The target is an HTH cro/C1-type domain-containing protein from Bacillaceae; the sequence shown may be one domain of it.

Target sequence: MTVLREIRESKGYTINEVSKGSQIPSSTLYDVESGRKGLITSRAKSIANFLGVPIENLFFATYYRAKLE

Starting antibody, heavy-chain and light-chain variable domains, each numbered sequentially from its own first residue: VH: QVQLQQSGAELVKPGASVKISCKASGYTFTSYFMNWVKQRPGKGLEWIGQIYVKFGITNYNGKFKGKATLTADKSSSTAYMQFSSLTSEDSAVYFCARTDRLYGGAFAYWGQGTTLTVSS VL: DIQMTQTTSSLSASLGDRVSISCRASQDVSKYLNWYQQKPDGTVKLLIHYGSKLASGVPSRFSGSGFGTDYSLTITNLEQEDIATYFCQQIYNGSITFGAGTKLEIK

Folding the sequences together gives this model.
């Protein structure tokens, strides 16, 4: 169970209601919440804003920067 | 039985800090949001913020950011709210209240309230 | 922030009456609207959640209705114990707000 799922359930929201409030399809939210799929930053922010929690508490900020020689 | 027992009344001077406690029993303390609510006469109820104890995740009303700090001690099943830089506008009754997923996120259990008086 | 408006600050009624208390949100709260009762001794109790669902142990003479921005709490067959202040609350998003309350007095 991801932190995102636990927070959503603890606040009493269904996937459909987060989908409406974040403008992210329910099918995408199921995959994201299971940990199987990542999101671009704008979508992750939309979820965090709807839930009222900092984005860094819900998601890993993952990106790779090319190594300098 | 779920019970939320708050610390006793506080009388403090302007500019001081105070820490109000809410001791929880009868449920798994770490698995719920704990909320804090302010009540001044004539102003009704005002939500201060919440903490999800397991992860220490907080969400504050913007009016109280920088003013209130929410913490929890898992070992004693106690939530805390600390106020800094107190003024007379902080004189109020403060409640802790637990969010309940069985009631769609509503505040199903409330503490008895703690009266804070800020007096010069 | 979503503002919650209870335009009636106090209400007086007789035992056995039916009363309704209104609550309006500044935007659609999708039934994430709760009602609380605060007795004169200061104790607070959840009555209604999700616009219309009765909390455990709450008498059936309490009911909630509404959709979108407009909600109401209805109390039938008023009893002496219903003397209290009633607050609506929205929890739709990360900002939680209450109405100013409606004080119920019984003559």
């Amino acid at each position: 169970m991801t932190v995102l799922r636990e927070i959503r359930e603890s606040k009493g929201y269904t996937i459909n209601e987060v989908s409406k409030g974040s403008q992210i399809p329910s099918s995408t939210l199921y995959d994201v919440e299971s940990g199987r799929k990542g999101l671009i930053t704008s979508r992750a922010k939309s979820i965090a804003n709807f839930l009222g929690v900092p984005i860094e508490n819900l998601f890993f900020a993952t990106y790779y920067r090319a190594k300098l020689e | 039985q779920v019970q939320l027992q708050q610390s006793g009344a506080e009388l403090v001077k302007p500019g001081a800090s105070v820490k109000i406690s809410c001791k929880a029993s009868g449920y798994t303390f770490t698995s719920y949001f704990m909320n804090w609510v302010k009540q001044r006469p004539g102003k009704g109820l005002e939500w201060i913020g919440q903490i999800y104890v397991k992860f220490g995740i907080t969400n504050y009303n913007g009016k109280f950011k920088g003013k209130a700090t929410l913490t929890a001690d898992k070992s004693s099943s106690t939530a805390y709210m600390q106020f800094s830089s107190l003024t007379s506008e902080d004189s109020a009754v403060y409640f802790c209240a637990r969010t309940d997923r069985l009631y769609g996120g509503a505040f199903a259990y409330w503490g008895q309230g703690t009266t804070l008086t800020v007096s010069s | 922030d979503i503002q919650m408006t209870q335009t009636t600050s106090s209400l007086s009624a007789s035992l056995g009456d039916r009363v309704s208390i209104s609550c309006r949100a500044s935007q659609d709260v999708s039934k994430y609207l709760n009602w609380y009762q605060q007795k004169p001794d200061g104790t607070v109790k959840l009555l209604i959640h999700y616009g219309s669902k009765l909390a455990s142990g709450v008498p059936s003479r309490f009911s909630g209705s509404g959709f979108g921005t407009d909600y109401s709490l209805t109390i039938t067959n008023l009893e002496q114990e219903d003397i209290a202040t009633y607050f609506c609350q929205q929890i739709y998003n990360g900002s939680i707000t209450f109405g100013a309350g409606t004080k119920l007095e019984i003559k």

Nobody has measured binding here: the structures and the effects of every change are computed by a structure prediction model.

## Heavy-chain Ser31Gln/Gln50Trp

This variant pairs heavy-chain Ser31Gln in CDR-H1 with heavy-chain Gln50Trp in CDR-H2, and is predicted to be severely damaging. In the parent sequence, Ser31 makes only slight contact with target Ser10, while Gln50 hydrogen-bonds to target Lys11. With both changes in place, the model no longer settles on a reliable placement, so no new contacts can be read. Trp is larger and less polar than Gln and may suit the neighborhood of Lys11 poorly, but the pair does not show which change does the harm. The parent sequence stays as it is.

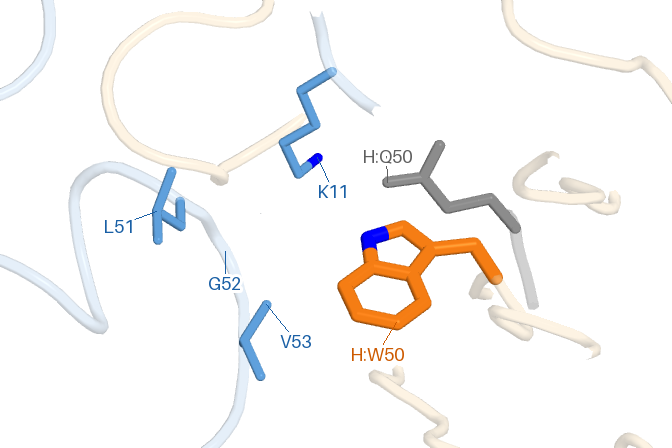
Close-up of heavy-chain Gln50Trp, with the old side chain in gray, the new one in orange and target residues Lys11, Leu51, Gly52 and Val53 in blue. Each close-up shows one of several predicted models, with close polar atoms joined by dashes; the text follows the consensus of the predictions, so the two can differ.

## Heavy-chain Gly104Arg/light-chain Asn93Gly

Heavy-chain Gly104Arg, in CDR-H3, is combined with light-chain Asn93Gly, in CDR-L3. Together they are predicted to stabilize the complex, and both are carried forward. Gly104 only grazes target Lys11 and Gly12, whereas Arg104 forms a salt bridge with target Glu17. At light-chain position 93, the backbone hydrogen bond to target Tyr13 survives, but the packing of Asn93 against target Phe50 is gone. Nearby, light-chain Tyr32 gains a hydrogen bond to the backbone of Gly12, and light-chain Tyr92 loses its backbone hydrogen bond to Tyr13. The new pairing of opposite charges may contribute, though the joint result cannot assign the credit.

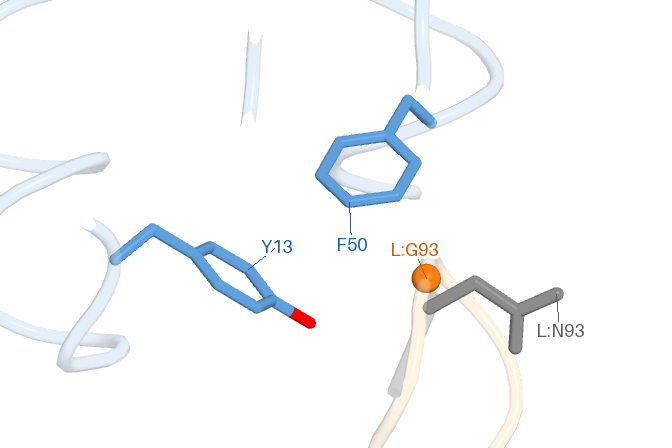
Close-up of light-chain Asn93Gly with target residues Tyr13 and Phe50.

## Heavy-chain Gly105Thr

Changing heavy-chain Gly105 to Thr, in CDR-H3, is predicted to be damaging. Gly105 lies close to target Lys11 and Gly12 but makes little contact with them. Thr105 does pack against Lys11, and heavy-chain Arg101 now packs against target Ser10. In exchange, heavy-chain Tyr52 loses its hydrogen bond to Ser10, and light-chain Tyr32 loses its bond to the Gly12 backbone. A side chain where Gly has none may disturb these neighbors. The parent sequence keeps Gly105.

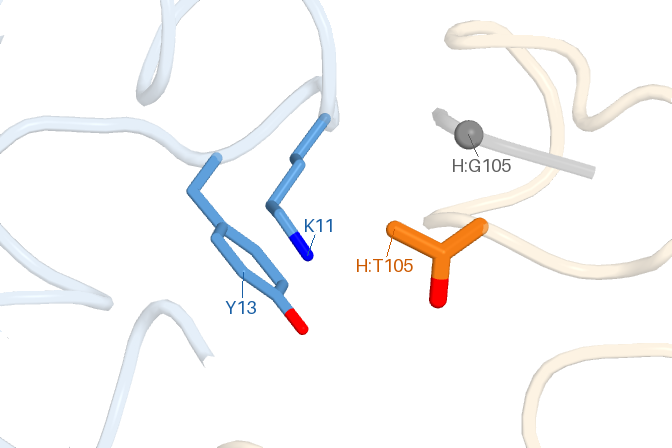
Close-up of heavy-chain Gly105Thr with target residues Lys11 and Tyr13.

## Heavy-chain Lys54Asn/light-chain Ile91Phe

The combination of heavy-chain Lys54Asn (CDR-H2) and light-chain Ile91Phe (CDR-L3) is predicted to destabilize the complex. In the parent sequence, Lys54 forms salt bridges with target Glu6 and Glu69; Asn54 keeps only a hydrogen bond to Glu6. Position 91 retains its backbone hydrogen bond to target Tyr13, and the Phe ring adds packing against that residue. The hydrogen bonds from heavy-chain Tyr52 to Ser10 and from light-chain Tyr32 to the Gly12 backbone also disappear. Asn carries no positive charge to offer two acidic residues, a likely part of the cost, although Phe91 may share the blame. Neither change is kept.

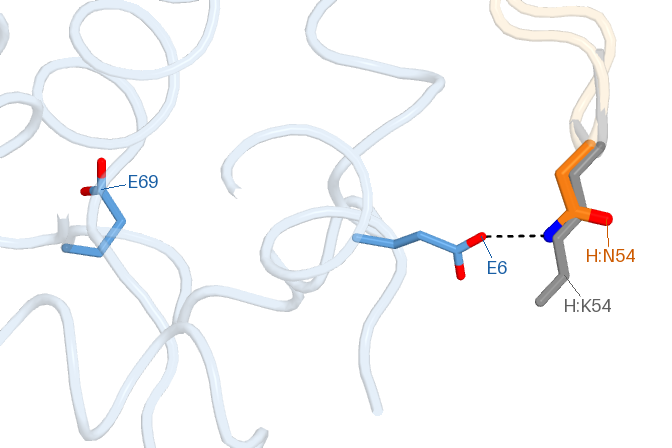
Close-up of heavy-chain Lys54Asn with target residues Glu6 and Glu69.

## Heavy-chain Gly105Ile

Heavy-chain Gly105 in CDR-H3 is tested again, this time as Ile, and the variant is predicted to be damaging. Ile105 packs against target Lys11, where Gly105 makes only glancing contact with Lys11 and Gly12. The same two hydrogen bonds vanish as with Thr: heavy-chain Tyr52 to Ser10, and light-chain Tyr32 to the backbone of Gly12. Since a polar and a nonpolar side chain both fail, added bulk is a more plausible cause than polarity. Gly105 remains in the parent sequence.

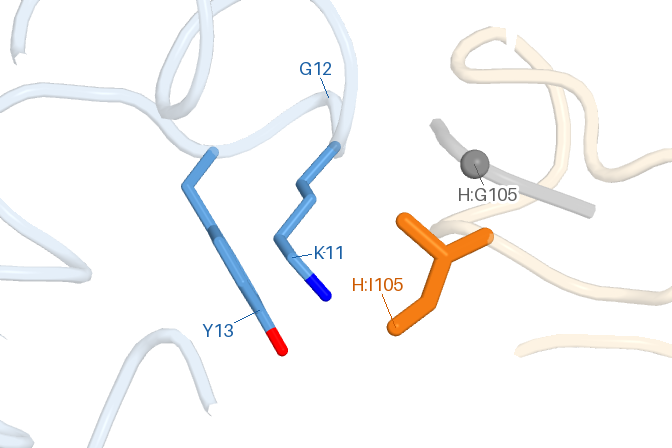
Close-up of heavy-chain Gly105Ile with target residues Lys11, Gly12 and Tyr13.

## Heavy-chain Tyr52Asp/light-chain Ser30Glu

Here heavy-chain Tyr52Asp, in CDR-H2, joins light-chain Ser30Glu, in CDR-L1; the prediction is strong damage. Tyr52 packs against target Glu6, Ile7 and Ser10 and hydrogen-bonds to both Glu6 and Ser10. Ser30 hydrogen-bonds to target Lys20. The model finds no trustworthy placement for the variant, so the fate of these contacts is unknown. Asp removes an aromatic ring and brings a negative charge toward Glu6, which probably repels it, but the two changes are not separated. The parent sequence is unchanged.

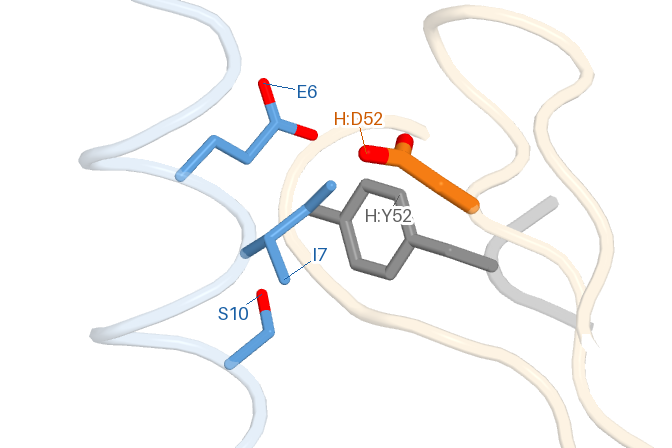
Close-up of heavy-chain Tyr52Asp with target residues Glu6, Ile7 and Ser10.

## Heavy-chain Ile57Tyr

Heavy-chain Ile57Tyr, in CDR-H2, is predicted to destabilize the complex. Ile57 packs against target Ile7, Val53 and Asn57, and Tyr57 keeps only the contact with Asn57. The larger, more polar Tyr probably suits the aliphatic Ile7 and Val53 less well than Ile does. Because this change stands alone, the predicted loss belongs to position 57, and Ile stays.

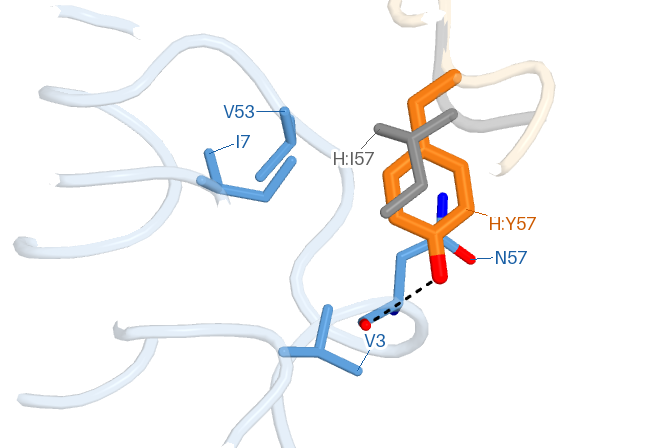
Close-up of heavy-chain Ile57Tyr with target residues Val3, Ile7, Val53 and Asn57.

## Heavy-chain Asn59Leu/light-chain Tyr92Gln

Heavy-chain Asn59Leu (CDR-H2) and light-chain Tyr92Gln (CDR-L3) are made together and are predicted to be damaging. Asn59 packs against target Gly52 and hydrogen-bonds to its backbone; Leu59 can only pack. Tyr92 packs against target Phe50, while Gln92 finds no steady partner on the target. Heavy-chain Arg101 gains packing against Ser10, and Gly105 gains a backbone-to-backbone hydrogen bond with Lys11. Against that, heavy-chain Tyr52 loses its bond to Ser10, light-chain Tyr32 its bond to the Gly12 backbone, and light-chain Gly93 its backbone bond to Tyr13. Losing an aromatic partner for Phe50 may matter, but so may the change at 59. Both are dropped.

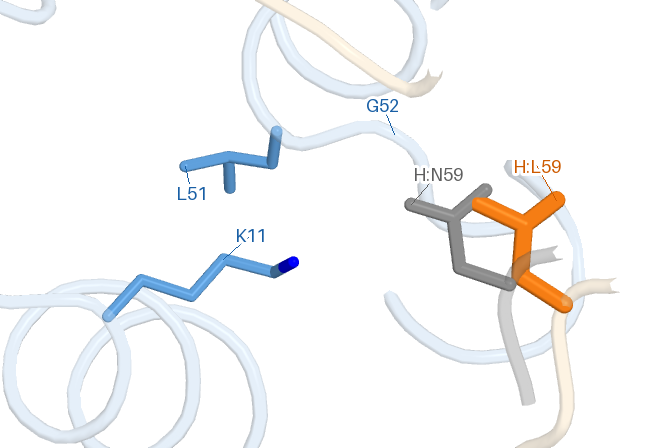
Close-up of heavy-chain Asn59Leu with target residues Lys11, Leu51 and Gly52.

## Heavy-chain Phe55Ile/light-chain Gly94Tyr

Joining heavy-chain Phe55Ile, in CDR-H2, to light-chain Gly94Tyr, in CDR-L3, is predicted to be damaging. Phe55 packs against target Val3, Glu6 and Glu69, but Ile55 touches only Val3. Gly94 shares a backbone-to-backbone hydrogen bond with target Phe50; Tyr94 gives that up and packs against Gly52 and Val53. Several new contacts form on the heavy-chain side, yet light-chain Tyr32 loses both its packing against Glu17 and its bond to the Gly12 backbone, and heavy-chain Tyr52 loses its bond to Ser10. The smaller side chain at 55 or the bulk at 94 could be responsible. The parent sequence keeps Phe55 and Gly94.

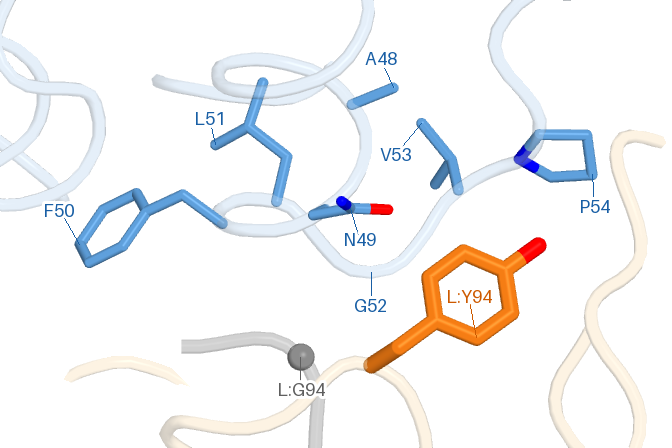
Close-up of light-chain Gly94Tyr with target residues Ala48, Asn49, Phe50, Leu51, Gly52, Val53 and Pro54.

## Heavy-chain Thr58Ser/light-chain Gly93Gln

The variant with heavy-chain Thr58Ser, in CDR-H2, and light-chain Gly93Gln, in CDR-L3, is predicted to destabilize the complex. Position 58 is marginal either way: Thr lightly meets target Gly52 and Pro54, and Ser lightly meets Pro54. Gln93 packs against target Phe50 but loses the backbone hydrogen bond to target Tyr13, which light-chain Tyr92 now makes instead. Polar Gln may be a poor match for aromatic Phe50, though the contacts alone do not settle the matter. Neither change is adopted.

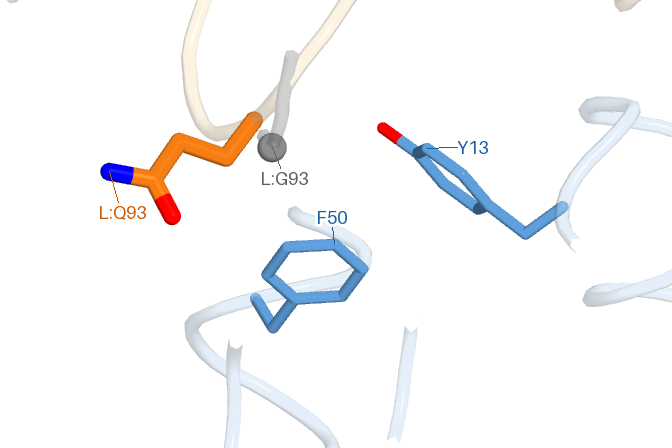
Close-up of light-chain Gly93Gln with target residues Tyr13 and Phe50.

## Heavy-chain Lys54Leu/light-chain Gly93Arg

With heavy-chain Lys54Leu (CDR-H2) and light-chain Gly93Arg (CDR-L3) together, the predicted effect is strongly damaging. Lys54 packs against target Glu6 and forms salt bridges with Glu6 and Glu69, and Gly93 offers a backbone hydrogen bond to target Tyr13. The model cannot place the variant dependably, so its contacts stay unread. Uncharged Leu cannot pair with the two Glu residues, which probably hurts; the share owed to Arg93 is unknown. The parent sequence stands.

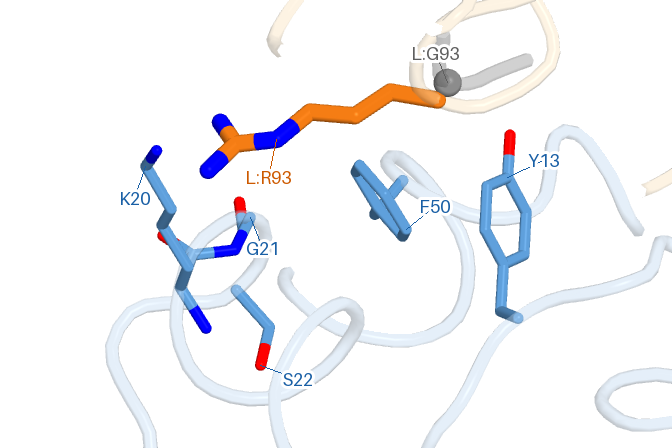
Close-up of light-chain Gly93Arg, laid onto the earlier design's pose, with target residues Tyr13, Lys20, Gly21, Ser22 and Phe50.

## Heavy-chain Phe55Tyr/light-chain Tyr92Phe

Heavy-chain Phe55Tyr, in CDR-H2, and light-chain Tyr92Phe, in CDR-L3, are predicted to be advantageous together, and both enter the parent sequence. Tyr55 still packs against target Val3 and Glu6 and adds a hydrogen bond to Glu6, while the contact with Glu69 drops out. Phe92 keeps its packing against target Phe50 and extends it to Glu17 and Lys20. Tyr can retain aromatic packing while its hydroxyl serves Glu6, a plausible benefit, but the gain belongs to the pair.

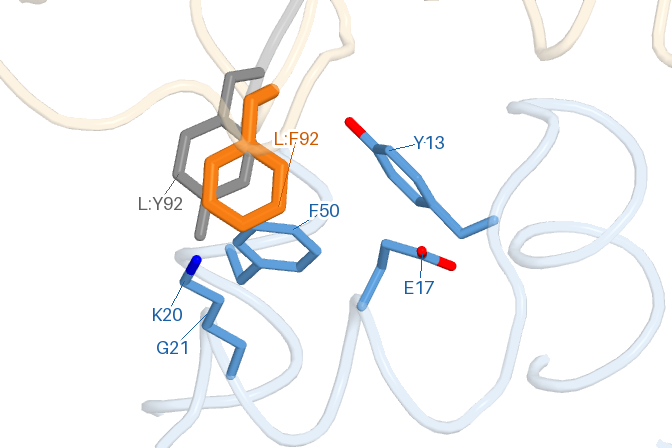
Close-up of light-chain Tyr92Phe with target residues Tyr13, Glu17, Lys20, Gly21 and Phe50.

## Light-chain Phe92Leu

Light-chain Phe92Leu, in CDR-L3, is predicted to be strongly damaging. Leu92 still packs against target Phe50 but loses Glu17 and Lys20. Two other light-chain links to Lys20 go as well, the Asp28 salt bridge and the Ser30 hydrogen bond, and heavy-chain Tyr52 no longer packs against Glu6. Only heavy-chain Arg101 gains, packing against Ser10. Leu lacks the broad aromatic ring of Phe, which likely explains its shorter list of contacts. Phe92 stays.

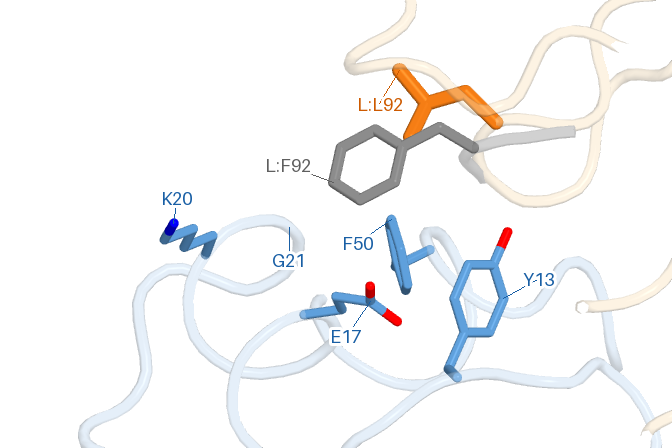
Close-up of light-chain Phe92Leu with target residues Tyr13, Glu17, Lys20, Gly21 and Phe50.

## Heavy-chain Arg104Ser

Replacing heavy-chain Arg104 with Ser, in CDR-H3, is predicted to be tolerated, with essentially no net effect. The salt bridge to target Glu17 disappears, and Ser104 just brushes Lys11 and Gly12. Light-chain Tyr32 also loses a hydrogen bond to Glu17, while light-chain Phe92 gains packing against Gly21. The contacts do not explain why these losses cost so little. With no improvement to carry forward, the parent sequence retains Arg104.

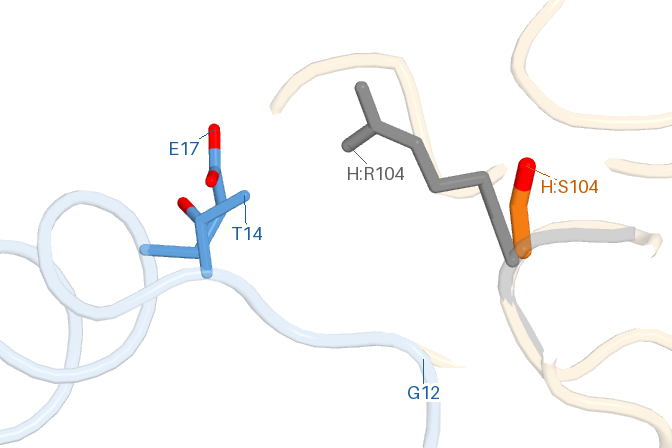
Close-up of heavy-chain Arg104Ser with target residues Gly12, Thr14 and Glu17.

## Light-chain Tyr32Leu

Light-chain Tyr32Leu, in CDR-L1, is predicted to stabilize the complex and is carried forward. Tyr32 packs against target Gly12, Tyr13 and Glu17 and hydrogen-bonds to Glu17 and the Gly12 backbone. Leu32 gives up both hydrogen bonds but still packs against Tyr13 and Glu17. Heavy-chain Arg104 now hydrogen-bonds to the Gly12 backbone, and light-chain Phe92 exchanges Glu17 for Gly21. Nonpolar packing against Tyr13 may be enough at this position, with Arg104 covering part of the polar loss.

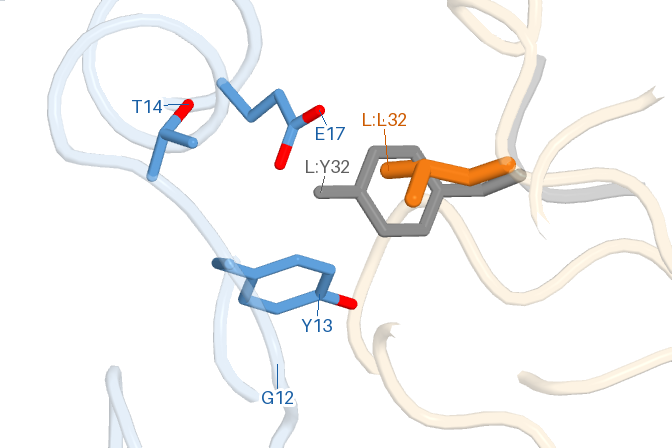
Close-up of light-chain Tyr32Leu with target residues Gly12, Tyr13, Thr14 and Glu17.

## Heavy-chain Phe33Tyr/light-chain Ser30Asn

Heavy-chain Phe33Tyr, in CDR-H1, and light-chain Ser30Asn, in CDR-L1, are predicted to be tolerated as a pair, leaving the complex about as stable as before. Tyr33 packs against the same target residues as Phe33: Ile7, Ser10 and Lys11. Asn30 keeps the hydrogen bond to target Lys20 and adds packing against it, while heavy-chain Ile57 loses its contact with Ile7. Similar size and chemistry at both positions probably explain the small effect. The parent sequence is retained.

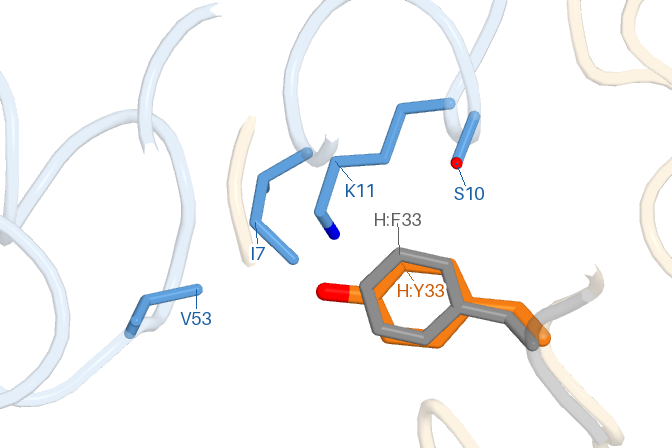
Close-up of heavy-chain Phe33Tyr with target residues Ile7, Ser10, Lys11 and Val53.

## Heavy-chain Thr99Asp

Heavy-chain Thr99Asp, in CDR-H3, is predicted to be damaging. Thr99 has slight contact with target Ser10 and Lys11; Asp99 has slight contact with Ser10 alone, and heavy-chain Arg101 gains packing against Ser10. A negative charge near Lys11 might have been expected to help, and the contacts do not explain why it does not. Thr99 stays.

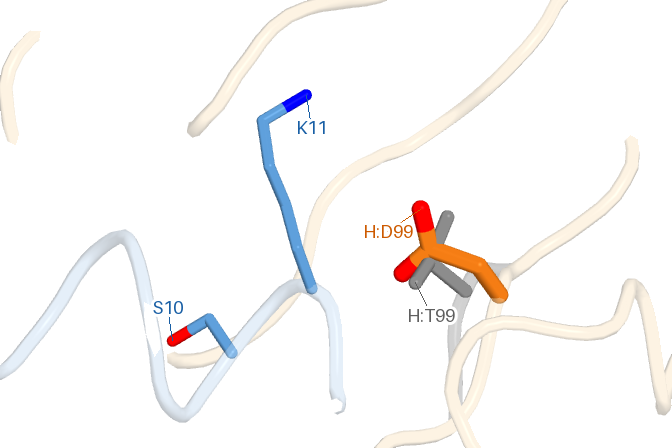
Close-up of heavy-chain Thr99Asp with target residues Ser10 and Lys11.

## The resulting design

The best design overall is the light-chain Tyr32Leu variant. Relative to the starting antibody it carries heavy-chain Phe55Tyr and Gly104Arg, and light-chain Tyr32Leu, Tyr92Phe and Asn93Gly. It is predicted to be far better than the start.

Final antibody, heavy chain and light chain: VH: QVQLQQSGAELVKPGASVKISCKASGYTFTSYFMNWVKQRPGKGLEWIGQIYVKYGITNYNGKFKGKATLTADKSSSTAYMQFSSLTSEDSAVYFCARTDRLYRGAFAYWGQGTTLTVSS VL: DIQMTQTTSSLSASLGDRVSISCRASQDVSKLLNWYQQKPDGTVKLLIHYGSKLASGVPSRFSGSGFGTDYSLTITNLEQEDIATYFCQQIFGGSITFGAGTKLEIK

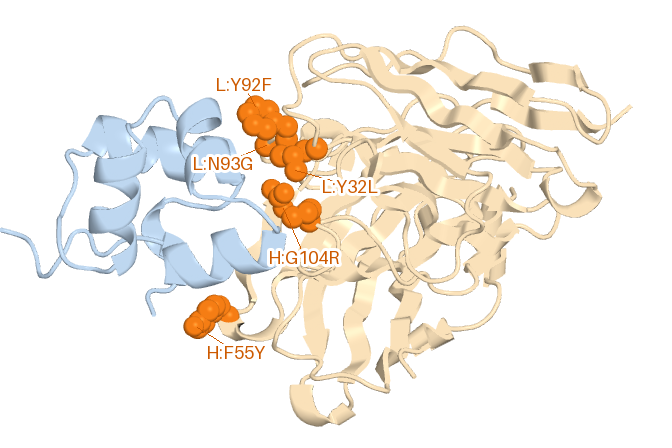
The whole final complex, with the target in pale blue, the binder in pale orange, and the side chains that differ from the start as orange spheres.

## What this target wants from a binder

The predictions favor a heavy-chain CDR-H2 that answers target Glu6 while covering its nonpolar neighbors. Position 54 wants a positive charge: both variants without Lys do worse, though each carries a second change. Position 55 favors an aromatic residue, with Tyr adding a hydrogen bond to Glu6. Tyr52 is best left alone, and an acidic residue there looks risky. Position 57 wants aliphatic Ile against target Ile7 and Val53. In CDR-H1, position 33 appears to accept either Phe or Tyr.

On the light chain, position 92 wants an aromatic side chain against target Phe50. The single change to Leu gives the clearest warning, and Phe is the favored choice. Position 32 does well with nonpolar Leu beside target Tyr13. Gly93 and Gly94 contribute through their backbones, and side chains tried there fare poorly, always alongside another change. Ser30 and Asp28 address target Lys20.

In CDR-H3, the predictions favor leaving Gly105 bare and avoiding Asp at 99. Arg104 can reach target Glu17 and Gly12, but its value is uncertain, since Ser performs about equally well in the one direct comparison. The broader lesson is to judge a change by what it does to the whole interface: Thr105 and Ile105 each gain a contact of their own and still lose overall.